# Fitting a nanobody to the Mu-like prophage protein gp16

## The starting design and how it sits

The starting design is a 113-residue nanobody modelled against the Mu-like prophage protein gp16 from Treponema, possibly a single domain of it. All structures and outcomes here come from computation, with no experimental measurement.

Target: MDKRSNRSRLISLIHAQKNSAGLDEETYRLIVSGATGKHSCSECSMKELKEIFSDLNSVLSKQGKECYSFYPRWENPSMCDAVTARAKKLLGKDWKKRLDLFAKSRFKKDSYTKCDNNELKSVMAFLSKIDRKERVAK

Starting nanobody: DVQLVESGGGLVQPGGSLRLSCAASESDISKLLIAWYRQGPGEQRELVAVITSADKPAYADSVKGRFTISRDNAKNMVYLLMSNLRPEDTAVYYCNRNRGSPWGQGTQVTVSS

Co-folded model of the target and the binder:
Amino acid sequence: MDKRSNRSRLISLIHAQKNSAGLDEETYRLIVSGATGKHSCSECSMKELKEIFSDLNSVLSKQGKECYSFYPRWENPSMCDAVTARAKKLLGKDWKKRLDLFAKSRFKKDSYTKCDNNELKSVMAFLSKIDRKERVAK
Amino acid sequence: DVQLVESGGGLVQPGGSLRLSCAASESDISKLLIAWYRQGPGEQRELVAVITSADKPAYADSVKGRFTISRDNAKNMVYLLMSNLRPEDTAVYYCNRNRGSPWGQGTQVTVSS
Repeated sequence: MDKRSNRSRLISLIHAQKNSAGLDEETYRLIVSGATGKHSCSECSMKELKEIFSDLNSVLSKQGKECYSFYPRWENPSMCDAVTARAKKLLGKDWKKRLDLFAKSRFKKDSYTKCDNNELKSVMAFLSKIDRKERVAK
Repeated sequence: DVQLVESGGGLVQPGGSLRLSCAASESDISKLLIAWYRQGPGEQRELVAVITSADKPAYADSVKGRFTISRDNAKNMVYLLMSNLRPEDTAVYYCNRNRGSPWGQGTQVTVSS
């Protein structure tokens, strides 16, 4: 599993774009400076990095080369933490009891904290259905 | 390979202006990253400006604020507008793509009183 941050992953993609486009270091640094006023990607904000990424994809496209895709990953806590936070907000004081009953009924597990990631996706879908029903009832 | 031809050089007084042209005969210049380089007497060739195929310009510090690179896709041309010229801008100017094309003859710019 790639554990790098979204920022680090985007910088890695920008360097791959540089190499695929055949840019030497001098030209690459001039392009970064022209787009951002900064000497290297390490000094750039995420907004500036996304601009460089888009510009370099345009260069690759004009060269007839494959462009790169950047899909940000969730940088929040684990899936279990995300389920916990949403359940507390949506289900009130009984949130753990209700999640544990769902996990026991659906997956034969004593607690939702023992569910794997695929099972936790089902727990999240369960929470989404409750959220929709409560909004319609009001 | 892309063949690029430079033109528009000449003799100019300090503070003057010139516009250099970069033309390609058989290639769609809008698809190319084009850079201008210069080589003064006894000096190594240096990069002075680049324009990406996304029309994003960038400049070396020595020419920022004085030189403007632009692309005219309708004429299939890239230009370097040089303003407020100084004697140290005296050089042969070359355009080339970012990678690997043969250098052209260049165009001489001489800034002298």

Numbering runs sequentially along each chain, without an antibody scheme.

The nanobody lies mainly across two helical stretches of the target. On the first, its CDR1 residue Leu33 touches Thr27, framework Leu47 touches Glu26 and Leu30, and CDR2 residues Val50 and Ala58 meet Leu30. Its Thr52 spans the target's Ile31 and Val59. On the second stretch, the nanobody's Lys31 and Ser53 rest against Lys62, and its Lys56 forms a salt bridge with Glu51. CDR3 reaches the target's loop at Gly22 and Leu23.

Each variant makes one change to the baseline, the best design so far. Changed residues always belong to the nanobody, and their contact partners to the target.

## Around the target's Thr27 and Leu30

Problem: Asn98 in CDR3 hydrogen-bonds to Thr27 and the Gly22 backbone, and lies against Leu23. What does Asn98Lys do?

Solution: Predicted binding is improved, and this variant becomes the baseline. Lys98 has no lasting contact with the target, so its contacts do not explain the gain.

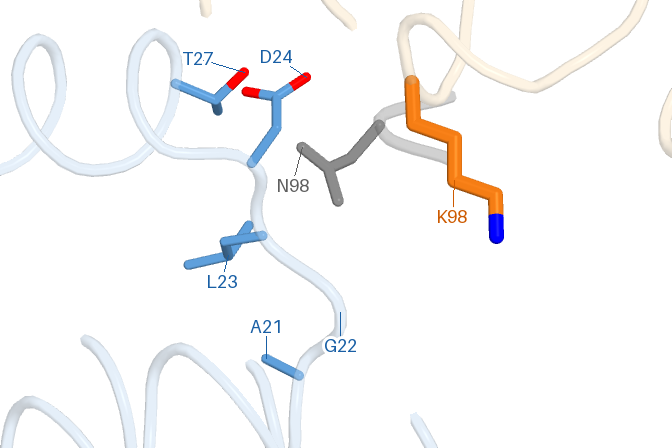
Asn98Lys near the target's Gly22, Leu23 and Thr27, with the old side chain gray, the new one orange and target residues blue. Here and below, any dashes link polar atoms that lie close in one sampled model; the discussion ignores those that don't recur across predictions.

Problem: Pro57 in CDR2 only grazes Gly34. How does Pro57Glu fare?

Solution: It ranks far worse, and no reliable binding position emerges. Proline restricts the backbone, so it may hold CDR2 in shape despite making so little contact.

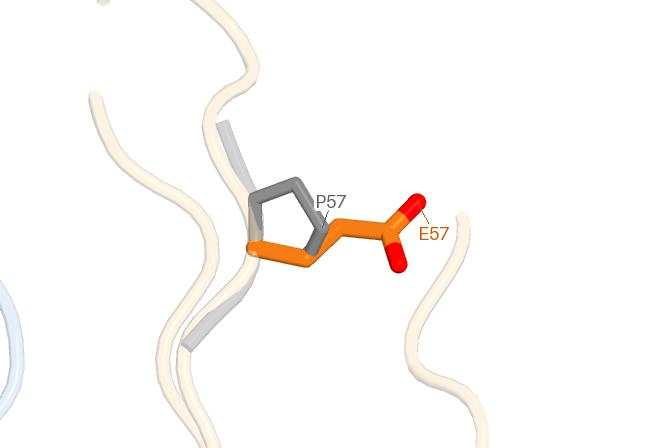
Pro57Glu laid onto the baseline's pose, with no target residue close enough to draw.

Problem: Leu33 in CDR1 rests on Thr27. What follows from Leu33Phe?

Solution: The variant is expected to be a much weaker binder, and its placement is uncertain. A rigid aromatic ring probably fits poorly where the smaller leucine meets the helix.

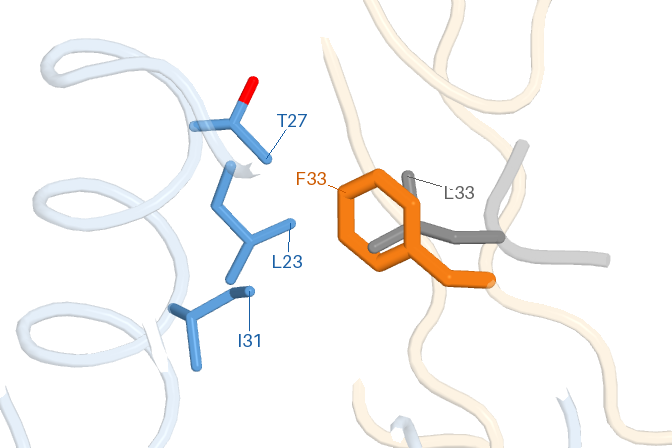
Leu33Phe with the target's Leu23, Thr27 and Ile31.

Problem: Tyr59 in CDR2 brushes Leu30. What is the effect of Tyr59Pro?

Solution: Predicted binding is essentially unchanged, and the baseline keeps tyrosine. Proline brushes Leu30 too, suggesting that the aromatic ring adds little at this edge.

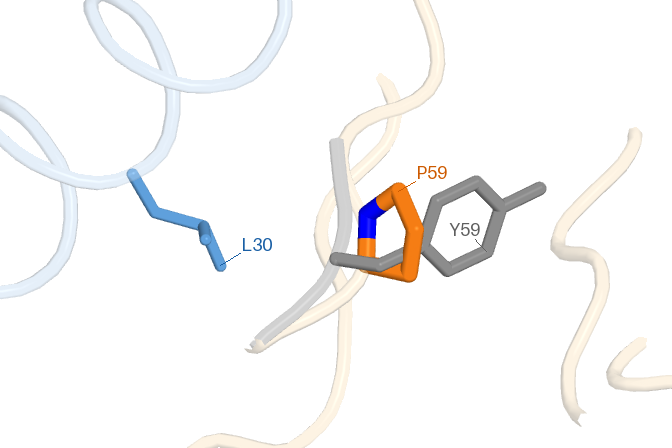
Tyr59Pro beside the target's Leu30.

Problem: Val50 in CDR2 sits against Leu30. How does Val50Leu compare?

Solution: It ranks better and is carried forward. Leu50 reaches Thr27 and Ile31 as well as Leu30, while the nanobody's Leu47 gives up a contact it had with Thr27 in the baseline. The longer side chain likely covers this largely hydrophobic patch more fully.

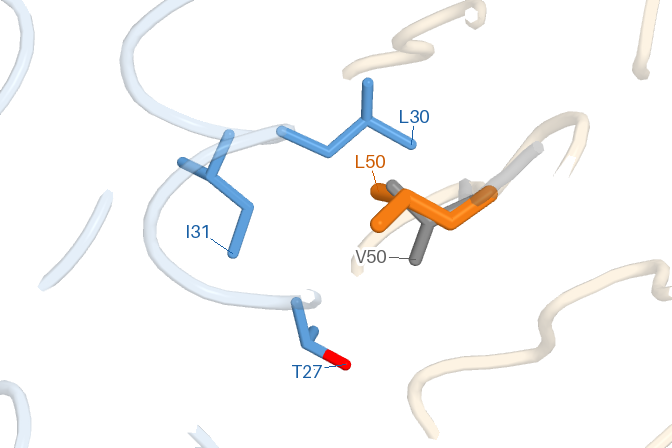
Val50Leu with the target's Thr27, Leu30 and Ile31.

Problem: In the baseline, Arg99 in CDR3 forms a salt bridge with Glu26. What happens with Arg99Tyr?

Solution: Predicted binding is sharply reduced, with no dependable docking arrangement. Tyrosine offers bulk and a hydroxyl group, but lacks the positive charge that probably suits this acidic spot.

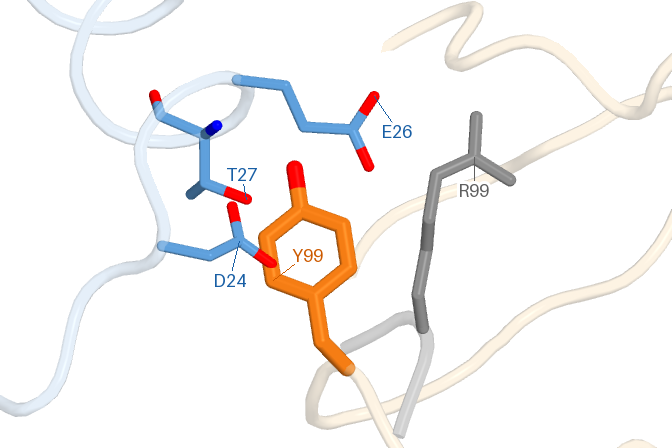
Arg99Tyr laid onto the baseline's pose, near the target's Asp24, Glu26 and Thr27.

## The Lys62 side and the Glu26 side

Problem: Ser53 in CDR2 lies against Lys62. What does Ser53Asp do?

Solution: This variant ranks far worse and cannot be placed with confidence. Although a lysine is nearby, a carboxylate may be costly to bury beside the helix's backbone oxygens.

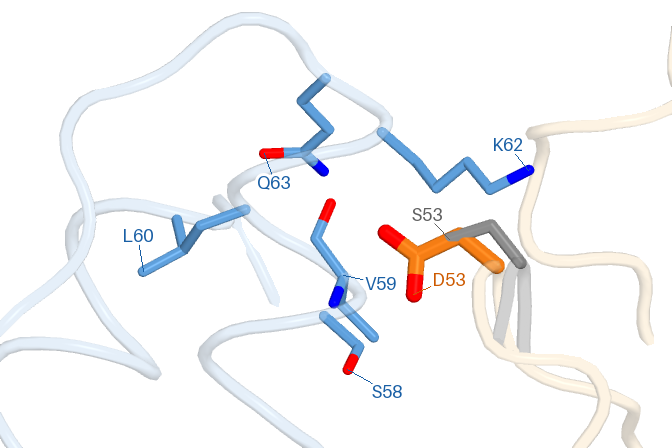
Ser53Asp laid onto the baseline's pose, near the target's Ser58, Val59 and Lys62.

Problem: With Ser53 again resting on Lys62, how does Ser53Thr fare?

Solution: It ranks about level with the baseline, so serine stays. Thr53 keeps the Lys62 contact and hydrogen-bonds to the Ser58 side chain and the backbones of Ser58 and Val59. A small, neutral hydroxyl seems to suit the site, though the added bonds bring no clear gain.

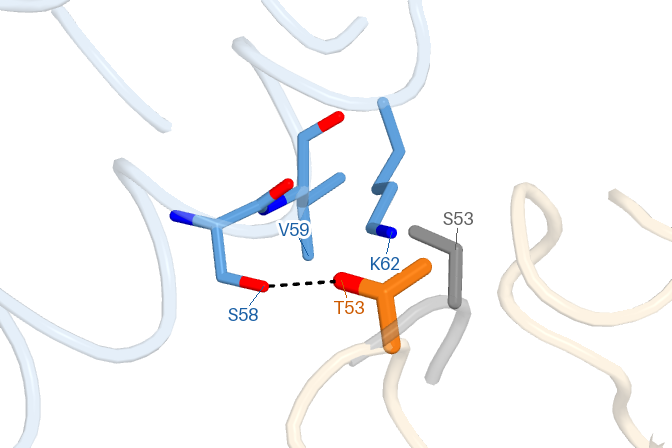
Ser53Thr with the target's Ser58, Val59 and Lys62.

Problem: Back in CDR1, Leu33 touches Thr27. What comes of Leu33Tyr?

Solution: A much weaker binder is expected, and its position on the target is unresolved. Tyrosine and phenylalanine fare alike, which points to the ring's size and shape as the likely obstacle.

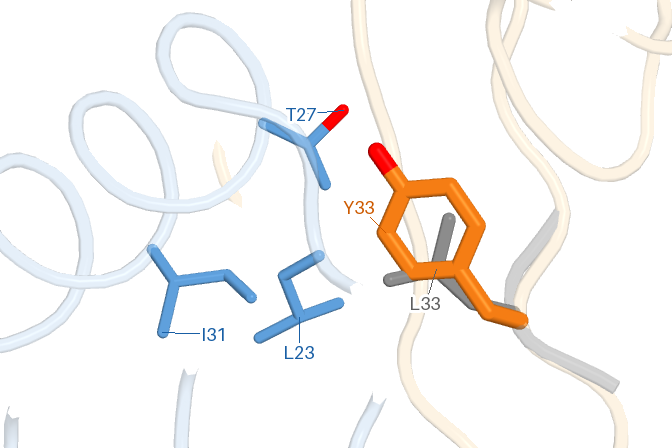
Leu33Tyr with the target's Leu23, Thr27 and Ile31.

Problem: Ser30 in CDR1 makes only glancing contact with Lys62. What does Ser30Arg do?

Solution: Predicted binding is much the same, and the change is not kept. Arg30 finds no steady partner and probably points into solvent, where its length and charge matter little.

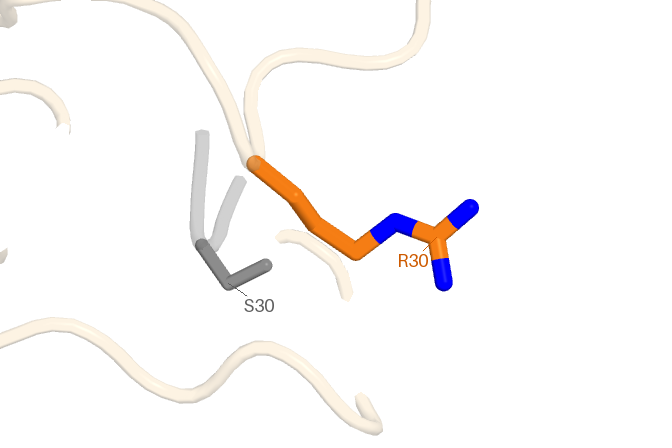
Ser30Arg, with no target residue near enough to be shown.

Problem: Arg99 pairs with Glu26. How does Arg99Ser compare?

Solution: It ranks far worse, without a trustworthy placement. A small and a large neutral replacement both do badly, which suggests that arginine's charge, delivered on a long side chain, is what counts.

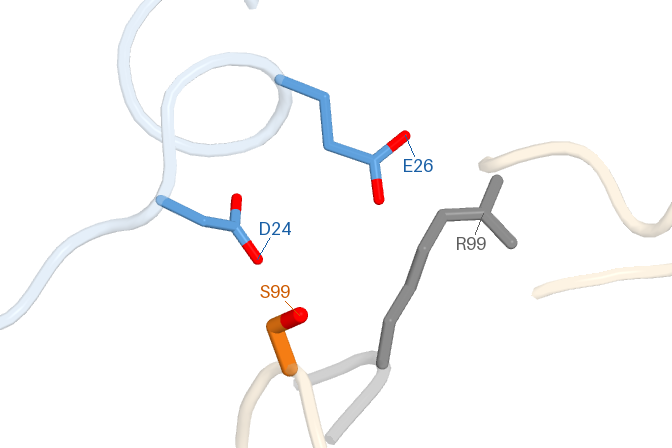
Arg99Ser laid onto the baseline's pose, near the target's Asp24 and Glu26.

## CDR2 and its neighbouring loops

Problem: Thr52 in CDR2 nestles against Ile31 and Val59. What follows from Thr52Leu?

Solution: Predicted binding is greatly reduced. The nanobody shifts, and Leu52 touches Ile31 and Asp55. Its Leu33 and Leu50 both lose Thr27, and its Ser53 loses Lys62. Leucine is probably too large for the space between the helices and pushes the other contacts out of place.

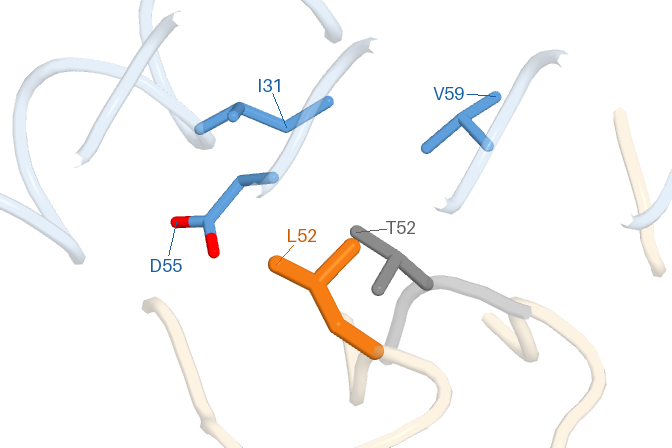
Thr52Leu with the target's Ile31, Asp55 and Val59.

Problem: In the baseline, Lys56 in CDR2 lies against Asp55. What is the effect of Lys56Glu?

Solution: The variant is expected to be a far weaker binder, with no well-defined docking position. The change removes a positive charge beside the target's Asp55 and Glu51, and the new negative charge probably adds repulsion.

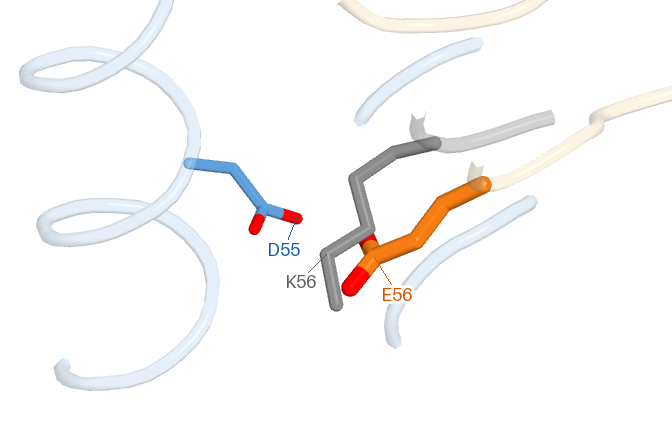
Lys56Glu beside the target's Asp55.

Problem: Lys98 in CDR3 now makes slight contact with Asp24. How does Lys98Arg fare?

Solution: The ranking hardly moves, and lysine is retained. Arg98 holds no steady contact, while the nanobody's Ser53 gains a backbone hydrogen bond with Lys62. Both basic residues might benefit from the target's acidic surface nearby, but the contacts do not establish this.

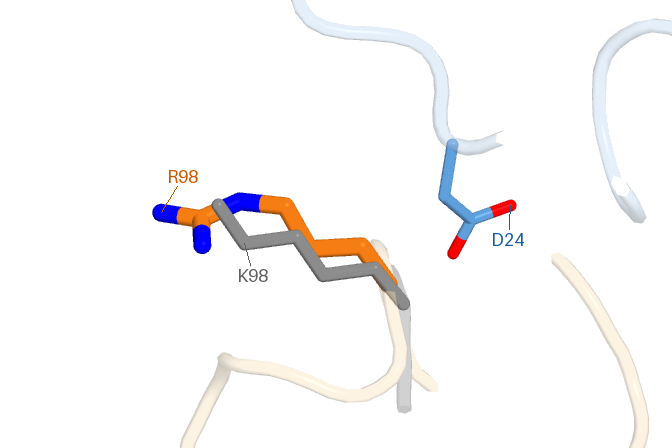
Lys98Arg near the target's Asp24.

Problem: Ala54 in CDR2 just reaches Ser58. What happens with Ala54Glu?

Solution: It ranks far worse, and the modelled complex is unreliable. Glutamate may crowd the helix and bring negative charge too close to the target's Asp55.

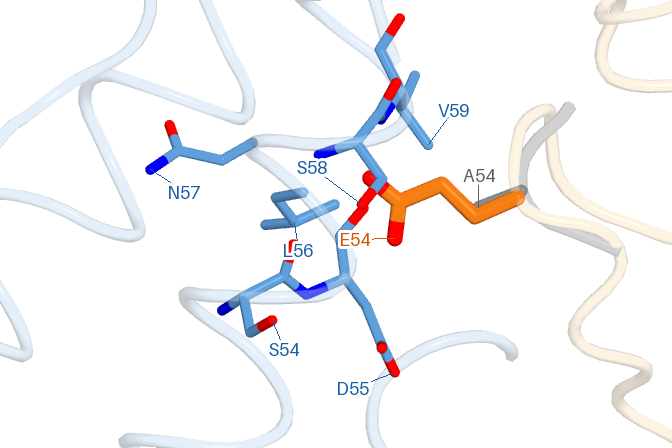
Ala54Glu laid onto the baseline's pose, beside target residues Ser54 through Val59.

Problem: Lys56 rests on Asp55. What does Lys56Pro do?

Solution: Predicted binding is heavily reduced, and no convincing arrangement is found. Proline may distort the loop, but it also shares with glutamate the loss of positive charge, a plausible cause of both results.

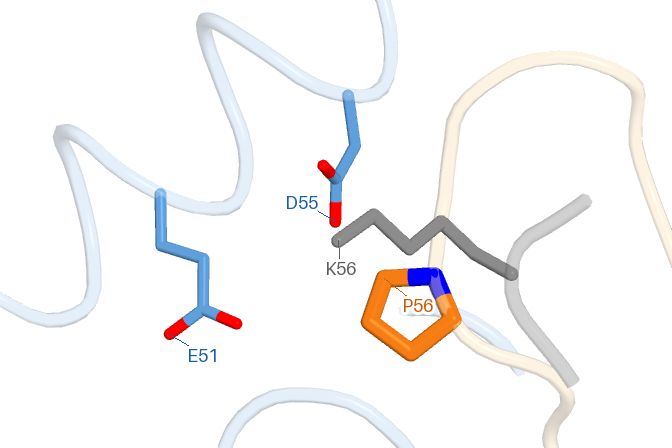
Lys56Pro laid onto the baseline's pose, near the target's Glu51 and Asp55.

Problem: In the baseline, Lys31 in CDR1 only skims Lys62. How does Lys31Leu compare?

Solution: It is expected to be a stronger binder and becomes the baseline. Leu31 settles against Lys62. The change probably relieves repulsion between two positive charges and lets leucine lie along the hydrocarbon part of the target's lysine.

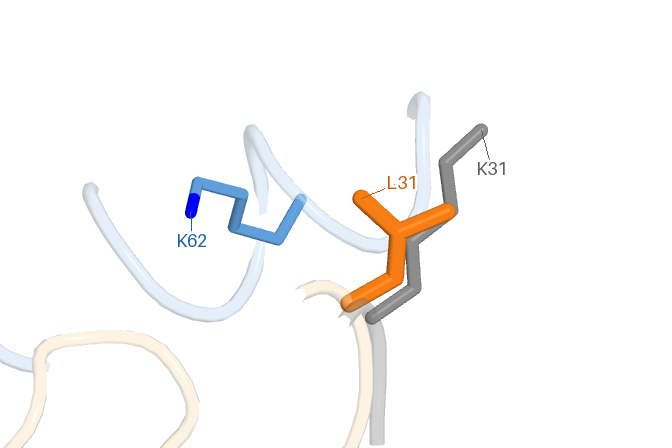
Lys31Leu beside the target's Lys62.

## The complex as a whole

The best design carries Asn98Lys, Val50Leu and Lys31Leu. It ranks far better than the starting design, and its predicted interface is moderately confident.

Final nanobody: DVQLVESGGGLVQPGGSLRLSCAASESDISLLLIAWYRQGPGEQRELVALITSADKPAYADSVKGRFTISRDNAKNMVYLLMSNLRPEDTAVYYCNRKRGSPWGQGTQVTVSS

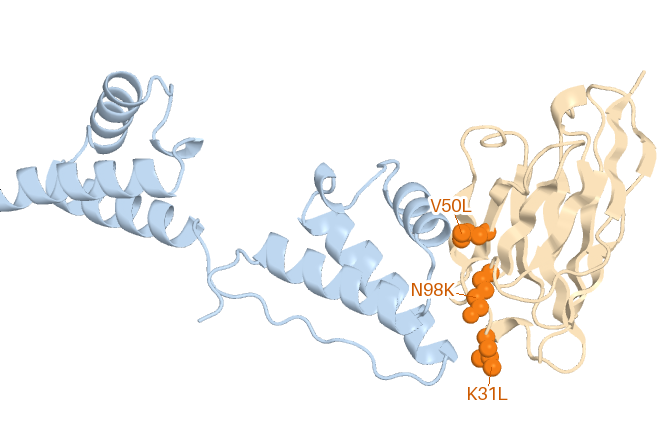
The whole final complex, with the target pale blue, the nanobody pale orange and side chains that differ from the start as orange spheres.

## What this target wants

The predictions favor aliphatic side chains over the target's Thr27, Leu30 and Ile31. The nanobody's Leu50 touches all three, supported by Leu33, Leu47, Ala58 and the compact Thr52. Fit appears to matter: leucine is favored over valine at position 50, but leucine at 52 and aromatic rings at 33 are best avoided.

Beside this patch, the predictions favor positive charges facing acidic residues. In the final model, the nanobody's Arg99 forms a salt bridge with the target's Glu26, and its Lys56 forms one with Asp55. Lysine is preferred to asparagine at position 98, and arginine does about as well, for reasons that remain unclear.

Against the target's Lys62, the predictions favor leucine at nanobody position 31 and serine or threonine at 53. Positions 30 and 59 tolerate the changes tried. The main things to avoid are loss of the positive charge at 56 or 99 and acidic side chains in CDR2 at 53, 54, 56 or 57.